# Interface chemistry of a nanobody on a C-terminal peptidase domain from *Crocosphaera watsonii*

A glutamate on an acidic loop is the most distinctive feature of this site. It lies beside a largely apolar strand surface, so a binder here has to satisfy charge and grease at once. The target is the peptidase C-terminal archaeal/bacterial domain-containing protein of *Crocosphaera watsonii*, and the sequence shown may be one domain of it.

Target sequence: MGVLDKISNGGYRPSHDPVVNSLRDDSYRNGSISLDSGESYAIIGVCDEDCHDLDLHLYDGNGHLVDSDTSSDDTPIVQVSPRWSGSFRVKVSMPGCSDSPCYYGIGVFSR

Starting nanobody sequence: QVQLVESGGGLVQPGGSLRLSCVASGFLSSDYVMNWFRQAPGKEREFVAGVFLLLSATYYADSVKGRFTVSRDDAKNTVYLQMNSLKPEDTGVYYCKRKNLGSRDILWGQGTQVTVSS

Modelled complex:
Amino acid sequence: MGVLDKISNGGYRPSHDPVVNSLRDDSYRNGSISLDSGESYAIIGVCDEDCHDLDLHLYDGNGHLVDSDTSSDDTPIVQVSPRWSGSFRVKVSMPGCSDSPCYYGIGVFSR
Amino acid sequence: QVQLVESGGGLVQPGGSLRLSCVASGFLSSDYVMNWFRQAPGKEREFVAGVFLLLSATYYADSVKGRFTVSRDDAKNTVYLQMNSLKPEDTGVYYCKRKNLGSRDILWGQGTQVTVSS
Repeated sequence: MGVLDKISNGGYRPSHDPVVNSLRDDSYRNGSISLDSGESYAIIGVCDEDCHDLDLHLYDGNGHLVDSDTSSDDTPIVQVSPRWSGSFRVKVSMPGCSDSPCYYGIGVFSR
Repeated sequence: QVQLVESGGGLVQPGGSLRLSCVASGFLSSDYVMNWFRQAPGKEREFVAGVFLLLSATYYADSVKGRFTVSRDDAKNTVYLQMNSLKPEDTGVYYCKRKNLGSRDILWGQGTQVTVSS
């Protein structure tokens, strides 16, 4: 049973197009994402075979940290049930990429 | 034991097309990333294209964007590389590579030769 099956069994469905990009070792990129109140979101990162550490930080529109996943794995997950609709900032950090640059993907799921 | 086997290579004229297959035998719970690489004689192996299986999201080196397409058939444990508008600089041995469970194990296939020549 894959991770996507677990998301589907929890009632999560894709809510945004996936983002694919690359980062150099020990670098980061910020992106913004519009999220709606009344929904629960799971935001998932994956990265390529040369990437062994990928981190996610999720910030609300006031710059407050909502959730983060900085574990030493390559499939970070952050979650939020926004109280307000608005723009959130997703910071993708790549502290571990052995053959820079490494590709990563971001999936956004809601229920 | 998991093995990756590439097939579908051959000799084609410039402008031609080939479809490569990467078949994984044995199974597989770590299906997060499969990548295609190529290596021309005397050159370093270079990234060509890949797929994040969890997201069904593909990505490509600039040199092949618009010409190559990655696709998959999960029932057959196969990832494909459709190569169109082939150029002599696409010549090389094409390898698929997969990141396994427990990141210590990286699997490479044996490679399949692609030759683009008039």

Both chains are numbered sequentially, not by an antibody scheme. Every structure and every gain, loss or neutral result below is a computational estimate, not a measurement.

## The starting interface

The glutamate is target E49, flanked by D48, D50 and C51, with D74 on a neighboring loop. In the starting model, binder K97 and K99 both form salt bridges here, K97 with E49 and K99 with D74, while binder N35 hydrogen-bonds to E49. Binder F52 covers target V20, V46, C47, Y103, Y104 and G105. Binder L55 lies against P18, V46 and G105 to G107, and binder L54 meets V3 and L4 of a helix. Each step below edits the baseline, meaning the best design so far.

## Binder position 59 and its CDR neighbors

At step 1, our model suggests that Y59V strongly hinders recognition of the target. In the baseline, CDR2 residue Y59 rests on target V20 and Y103. With valine, the model settles on no reliable placement, so no new contacts can be read. Valine's lack of an aromatic ring is a plausible cause. The baseline stays as it was.

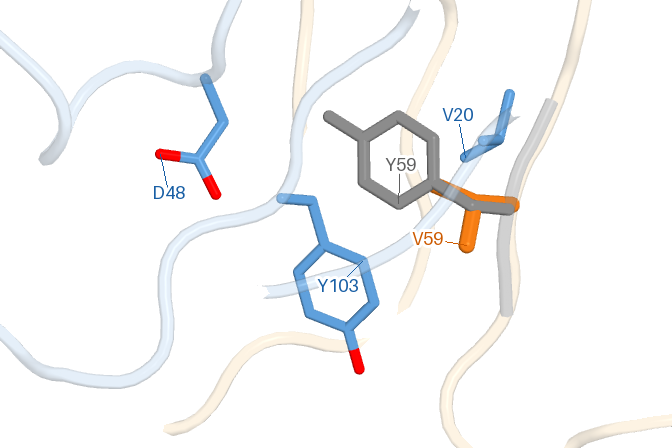
Close-up of Y59V with target residues V20, D48 and Y103; the old side chain is gray, the new one orange and the target blue. The close-ups each come from a single predicted structure, whose polar contacts are dashed; the text counts only contacts that most of the models share.

At step 2, a change is made to the binder: V33T, F52Y and L55Y. The predicted outcome for binding is a large decline. V33 had touched target D48, while F52 and L55 had covered much of the strand surface. None of the replacements has a trustworthy position. All three add a hydroxyl, which may suit this mostly apolar area poorly, but the edits cannot be separated. The baseline is retained.

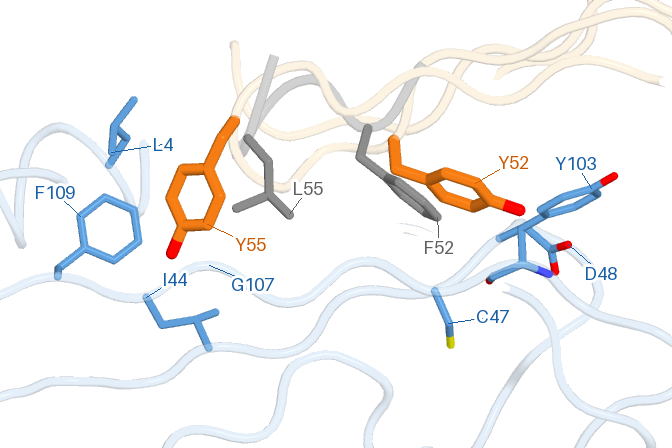
Close-up of F52Y and L55Y, laid onto the earlier design's pose, with target residues L4, I44, C47, D48, Y103, G107 and F109.

At step 3, for the binder in complex with the target, the Y32F, N35S and Y59E variant is predicted to be a strongly affinity-reducing change. Y32 had no steady target contact, N35 hydrogen-bonded to target E49, and Y59 lay on V20 and Y103. The new interface is not resolved with confidence. A charged glutamate facing V20 and Y103 is a likely liability, though the trio hides its share. The baseline does not change.

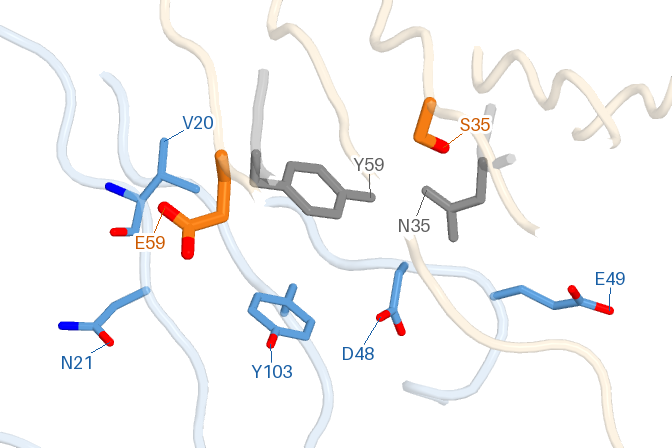
Close-up of Y59E and N35S with target residues V20, N21, D48, E49 and Y103.

At step 4, our model suggests that Y32N, V33I and Y59L together strongly hinder recognition of the target. The edits touch the D48 contact of V33 and the V20 and Y103 contacts of Y59; Y32 had none to lose. The modelled complex is again too uncertain to show replacements for them. Leucine is apolar but not aromatic, which may matter at position 59. The design is not carried forward.

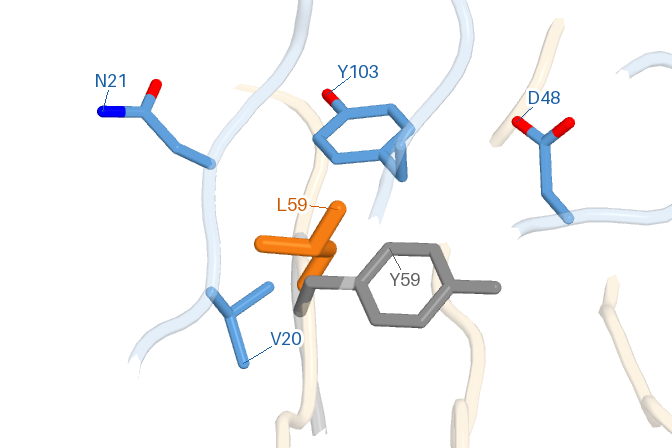
Close-up of Y59L, laid onto the earlier design's pose, with target residues V20, N21, D48 and Y103.

## The CDR2 loop and the acidic loop

At step 5, a change is made to the binder: A57Y, T58M and K97Y. The predicted outcome for binding is a large decline. A57 had sat on target P18, T58 had only grazed V20, and K97 had paired with E49. No dependable arrangement emerges for the new side chains. Tyrosine at 97 lacks the positive charge that answered E49, a probable but not isolated cost. The baseline remains in place.

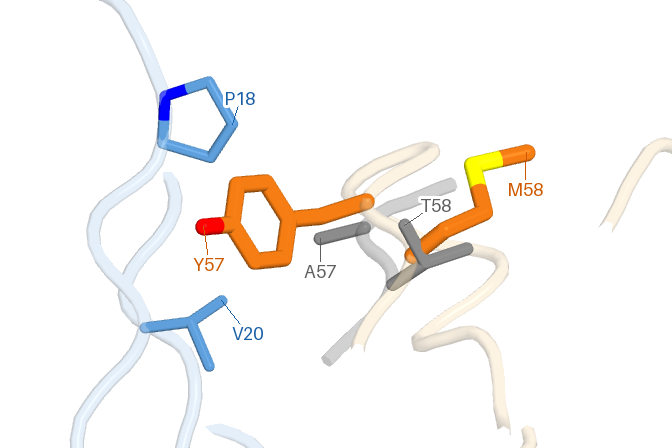
Close-up of A57Y and T58M with target residues P18 and V20.

At step 6, for the binder in complex with the target, the V33A and L54D variant is predicted to be a strongly affinity-reducing change. L54 had been in apolar contact with target V3 and L4, and V33 had touched D48. The new contacts cannot be assigned. Aspartate would set a charge against two apolar side chains, a plausible problem, although V33A may contribute. The baseline is kept.

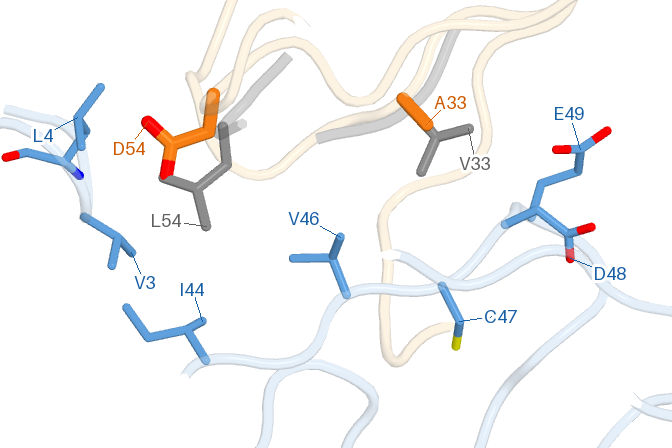
Close-up of L54D and V33A, laid onto the earlier design's pose, with target residues V3, L4, I44, V46, C47, D48 and E49.

At step 7, our model suggests that Y32G, F52L and A57I together strongly hinder recognition of the target. The broad contact of F52 and the small one between A57 and target P18 are both altered, while Y32 had no steady contact. The prediction gives no firm binding mode. Leucine is smaller than phenylalanine and has no ring, so it may cover the surface less well. The shares of the three edits stay unknown, and the baseline stands.

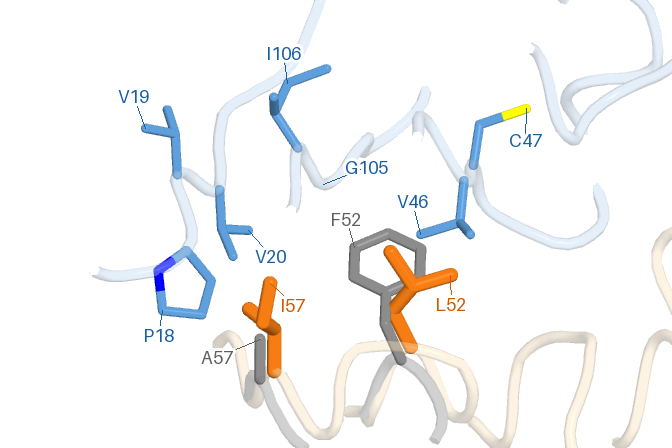
Close-up of F52L and A57I, laid onto the earlier design's pose, with target residues P18, V19, V20, V46, C47, G105 and I106.

At step 8, a change is made to the binder: A57P and K97Y. The predicted outcome for binding is a large decline. Here the nanobody shifts to a different pose. P57 meets target P14 instead of P18, and Y97 hydrogen-bonds to D73 and lies on T75 instead of pairing with E49. The new hydrogen bond may not repay the lost salt bridge. The edits are not adopted.

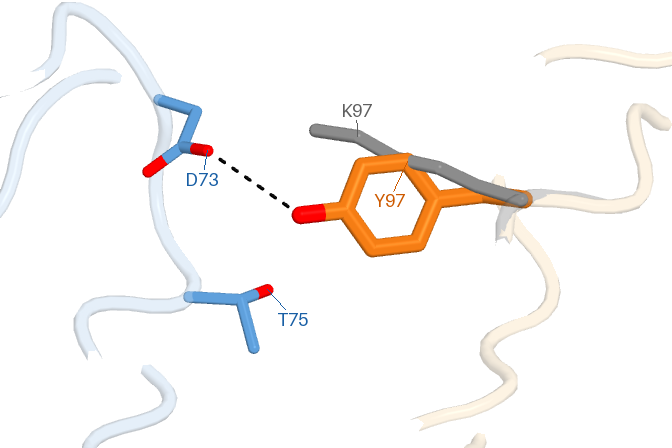
Close-up of K97Y, with the old binder laid onto the new pose, and target residues D73 and T75.

## The strand surface under CDR2

At step 9, for the binder in complex with the target, the Y59M variant is predicted to be a strongly affinity-reducing change. This single edit again replaces the tyrosine on target V20 and Y103, and the model finds no convincing pose. Methionine is long and apolar, so size and greasiness alone seem not to substitute for tyrosine. The baseline is unchanged.

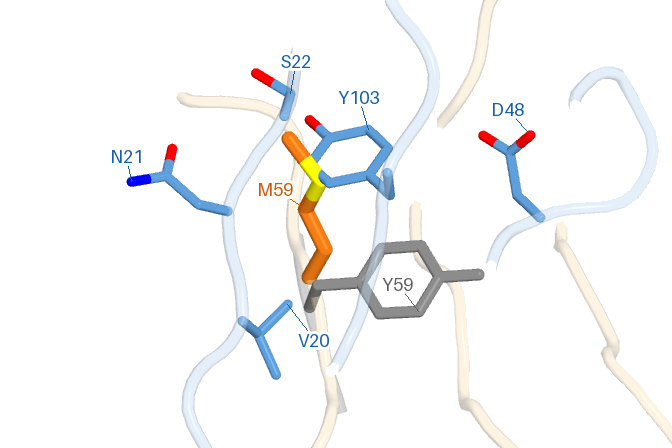
Close-up of Y59M, laid onto the earlier design's pose, with target residues V20, N21, S22, D48 and Y103.

At step 10, our model suggests that L54V, Y59W and K99I together strongly hinder recognition of the target. K99 had touched E49, hydrogen-bonded to the backbone of C51 and formed a salt bridge with D74. L54 and Y59 had held the helix and strand contacts. The replacements have no clear placement. Isoleucine cannot pair with acidic residues, a reasonable partial explanation. Tryptophan keeps an aromatic ring, but its own effect is not isolated. The baseline carries on.

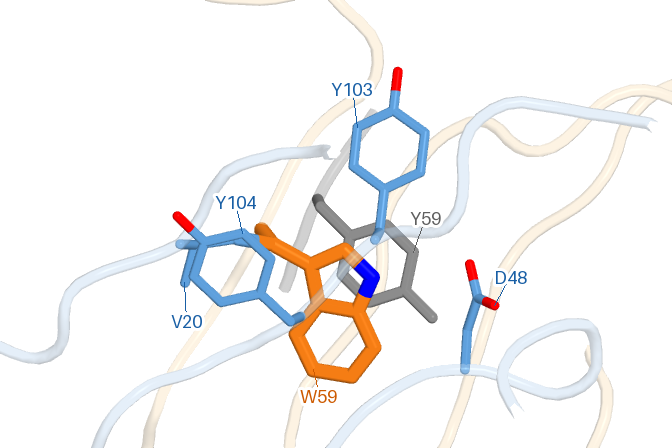
Close-up of Y59W with target residues V20, D48, Y103 and Y104.

At step 11, a change is made to the binder: V33I, N35L and F52P. The predicted outcome for binding is a decline. The pose is different: I33 moves to target I44 and I77, L35 to V46 and T75, and P52 retains only a contact with F109. The hydrogen bond from N35 to E49 is gone. Proline is much smaller than phenylalanine, which may explain part of the loss. The previous baseline is kept.

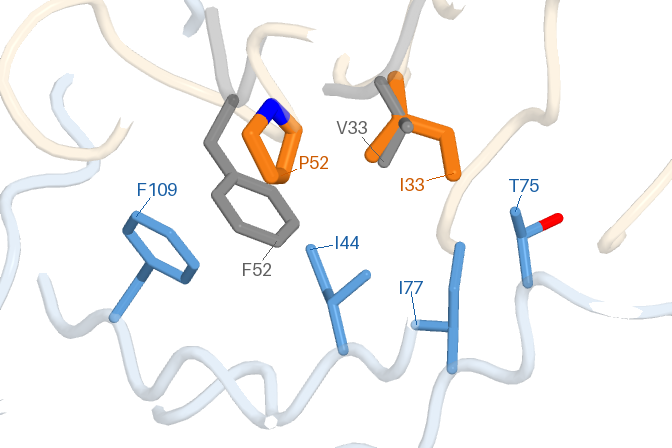
Close-up of F52P and V33I, with the old binder laid onto the new pose, and target residues I44, T75, I77 and F109.

At step 12, for the binder in complex with the target, the F52L and K99N variant is predicted to be a strongly affinity-reducing change. The pair alters both the broad strand contact and the lysine among E49, C51 and D74. Neither new side chain is placed reliably. Asparagine is polar but uncharged, so it cannot replace the salt bridge, though F52L may share the blame. The starting design is still the baseline.

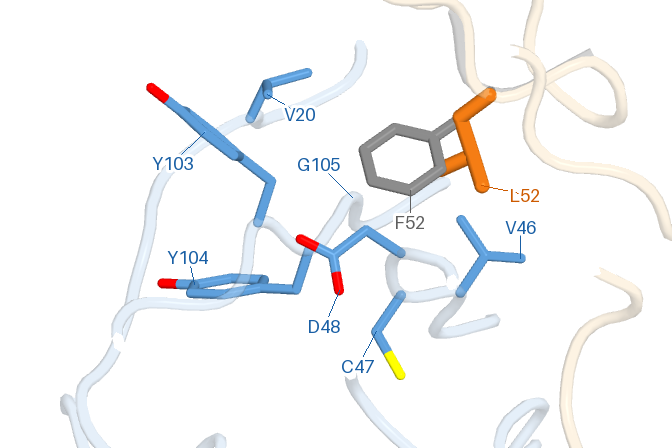
Close-up of F52L, laid onto the earlier design's pose, with target residues V20, V46, C47, D48, Y103, Y104 and G105.

## CDR1 and CDR3 around E49 and D74

At step 13, our model suggests that Y32E and N35S together enhance recognition of the target. E32, like Y32, has no steady target contact, and S35 only brushes E49 where N35 had hydrogen-bonded. Elsewhere, binder L101 gains T75 and R104 gains a salt bridge with D74, while V33 loses D48 and F52 loses V20. The opposite charges of R104 and D74 may help, but the contacts do not show what either edit contributes. Both are carried forward in a new baseline.

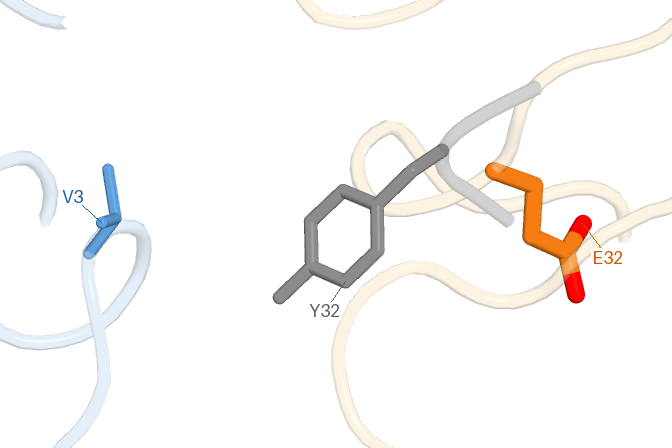
Close-up of Y32E with target residue V3.

At step 14, a change is made to the binder: T58V and K99P. The predicted outcome for binding is a large decline. V58 grazes V20 just as T58 did. P99 still touches E49 but loses the hydrogen bond to the backbone of D48 and the salt bridge with D74, and L101 loses V46 and T75. Proline's lack of charge fits the loss at D74. The step 13 design remains the baseline.

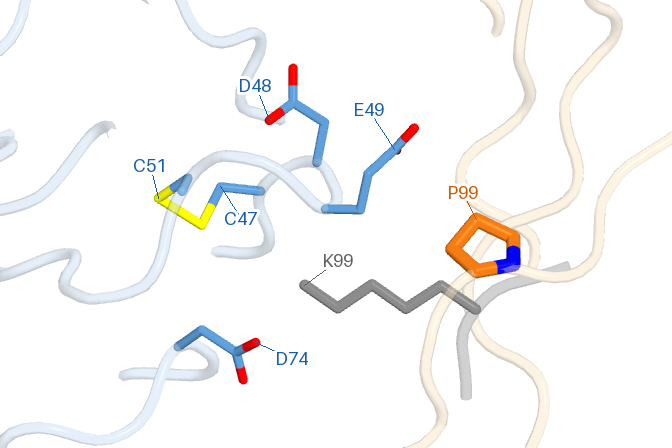
Close-up of K99P with target residues C47, D48, E49, C51 and D74.

## The helix edge and the CDR3 tip

At step 15, for the binder in complex with the target, the L54I variant is predicted to be an affinity-neutral change. I54 keeps the contact with target L4 and adds I44, while L55 loses G107. Leucine and isoleucine are similar in size and equally apolar, consistent with little net effect. The edit is not adopted.

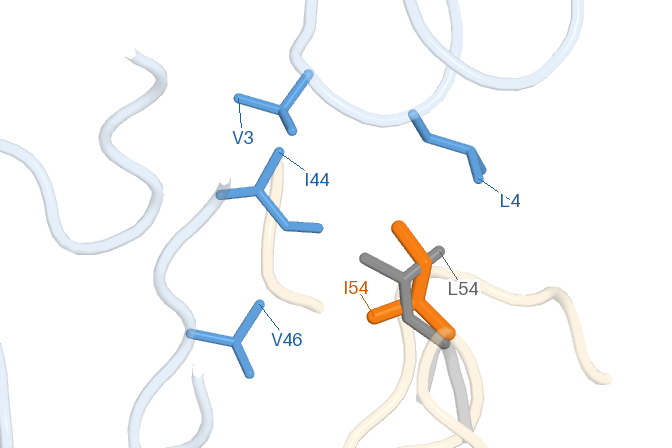
Close-up of L54I with target residues V3, L4, I44 and V46.

At step 16, our model suggests that V33A hinders recognition of the target. In this baseline V33 only grazes C47, and A33 has no steady contact at all. F52 also loses Y103, and L101 loses T75. The smaller alanine may support its surroundings less well, since the direct contact was slight. Valine stays.

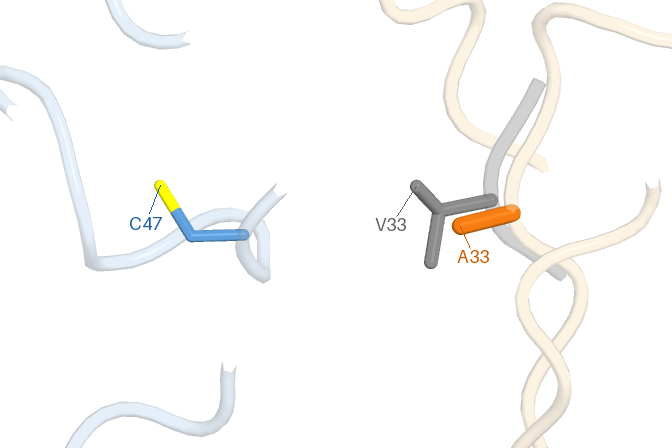
Close-up of V33A with target residue C47.

At step 17, a change is made to the binder: L101Y. The predicted outcome for binding is an improvement. Y101 keeps V46 and T75, adds D74, and its side chain hydrogen-bonds to the backbone of C47. D31 also gains V3 and V33 gains E49, while R104 loses its salt bridge with D74. Tyrosine can combine apolar contact with a polar bond, which leucine cannot. L101Y joins the baseline.

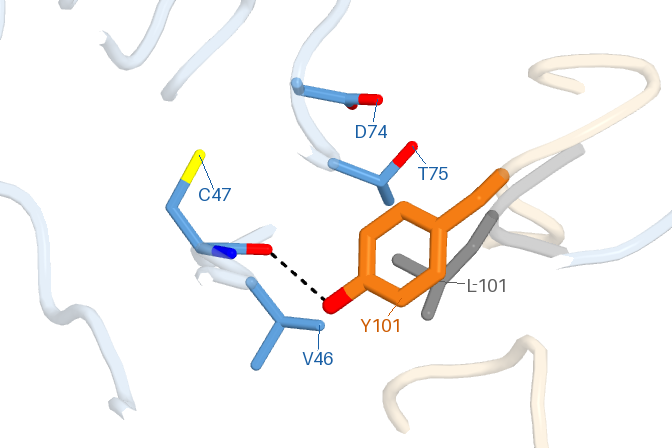
Close-up of L101Y with target residues V46, C47, D74 and T75.

At step 18, for the binder in complex with the target, the S30R, M34V and L54I variant is predicted to be an affinity-enhancing change. R30 touches L4 as S30 did, and V34 grazes E49 as M34 did. I54 keeps V3 and L4 and adds I44 and V46. The backbone of S35 now hydrogen-bonds to E49, F52 regains V20, and L55 gains I44. Wider apolar contact is a plausible reason, but no single edit can be credited. All three are carried forward.

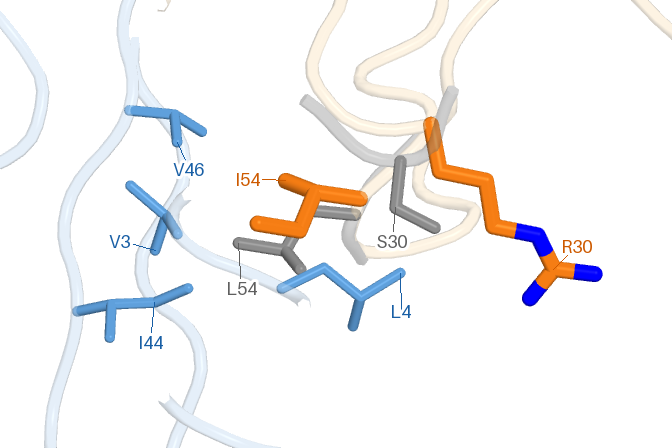
Close-up of L54I and S30R with target residues V3, L4, I44 and V46.

## The final interface and what the target wants

The step 18 design is the overall best, with a large predicted improvement over the start. It carries S30R, Y32E, M34V, N35S, L54I and L101Y.

Final nanobody sequence: QVQLVESGGGLVQPGGSLRLSCVASGFLSRDEVVSWFRQAPGKEREFVAGVFLILSATYYADSVKGRFTVSRDDAKNTVYLQMNSLKPEDTGVYYCKRKNYGSRDILWGQGTQVTVSS

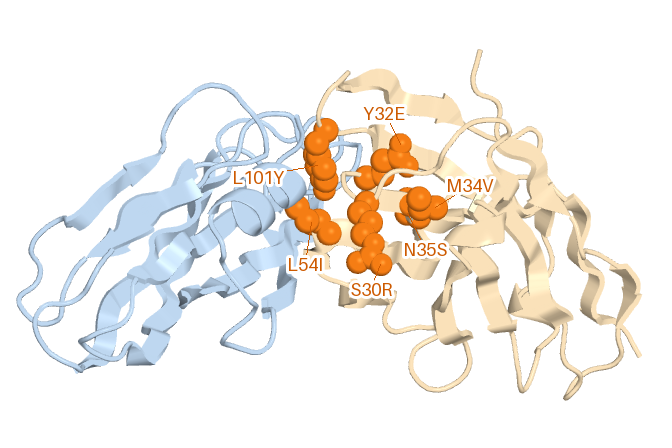
The whole final complex, with the target pale blue, the binder pale orange and the side chains that differ from the start shown as orange spheres.

The predictions favor a binder that pairs an apolar CDR2 with a positively charged CDR3. Position 59 gives the clearest lesson: tyrosine is favored against V20 and Y103, since valine and methionine each fail alone, and glutamate, leucine and tryptophan fail in company. At 52, phenylalanine covers the strand surface, and every design replacing it is predicted to be worse, though always alongside other edits. Position 54 favors an apolar side chain near V3 and L4. Leucine and isoleucine are near equals when compared alone, and aspartate appears only in a failed pair. L55 and A57 are best left as they are, with less certainty.

Toward the acidic loops, lysine is favored at 97 and 99, where it can meet E49, D50 and D74. Uncharged replacements accompany large predicted losses, but never in isolation. Tyrosine is favored at 101, where it reaches V46, D74, T75 and the backbone of C47. Valine at 33 is preferred to alanine. Serine at 35 appears in both failed and improved combinations, so its value depends on context, as does that of the edits at 30, 32 and 34. The main things to avoid are charge against the apolar surface, loss of the tyrosine at 59 and, more tentatively, loss of positive charge beside the acidic loops.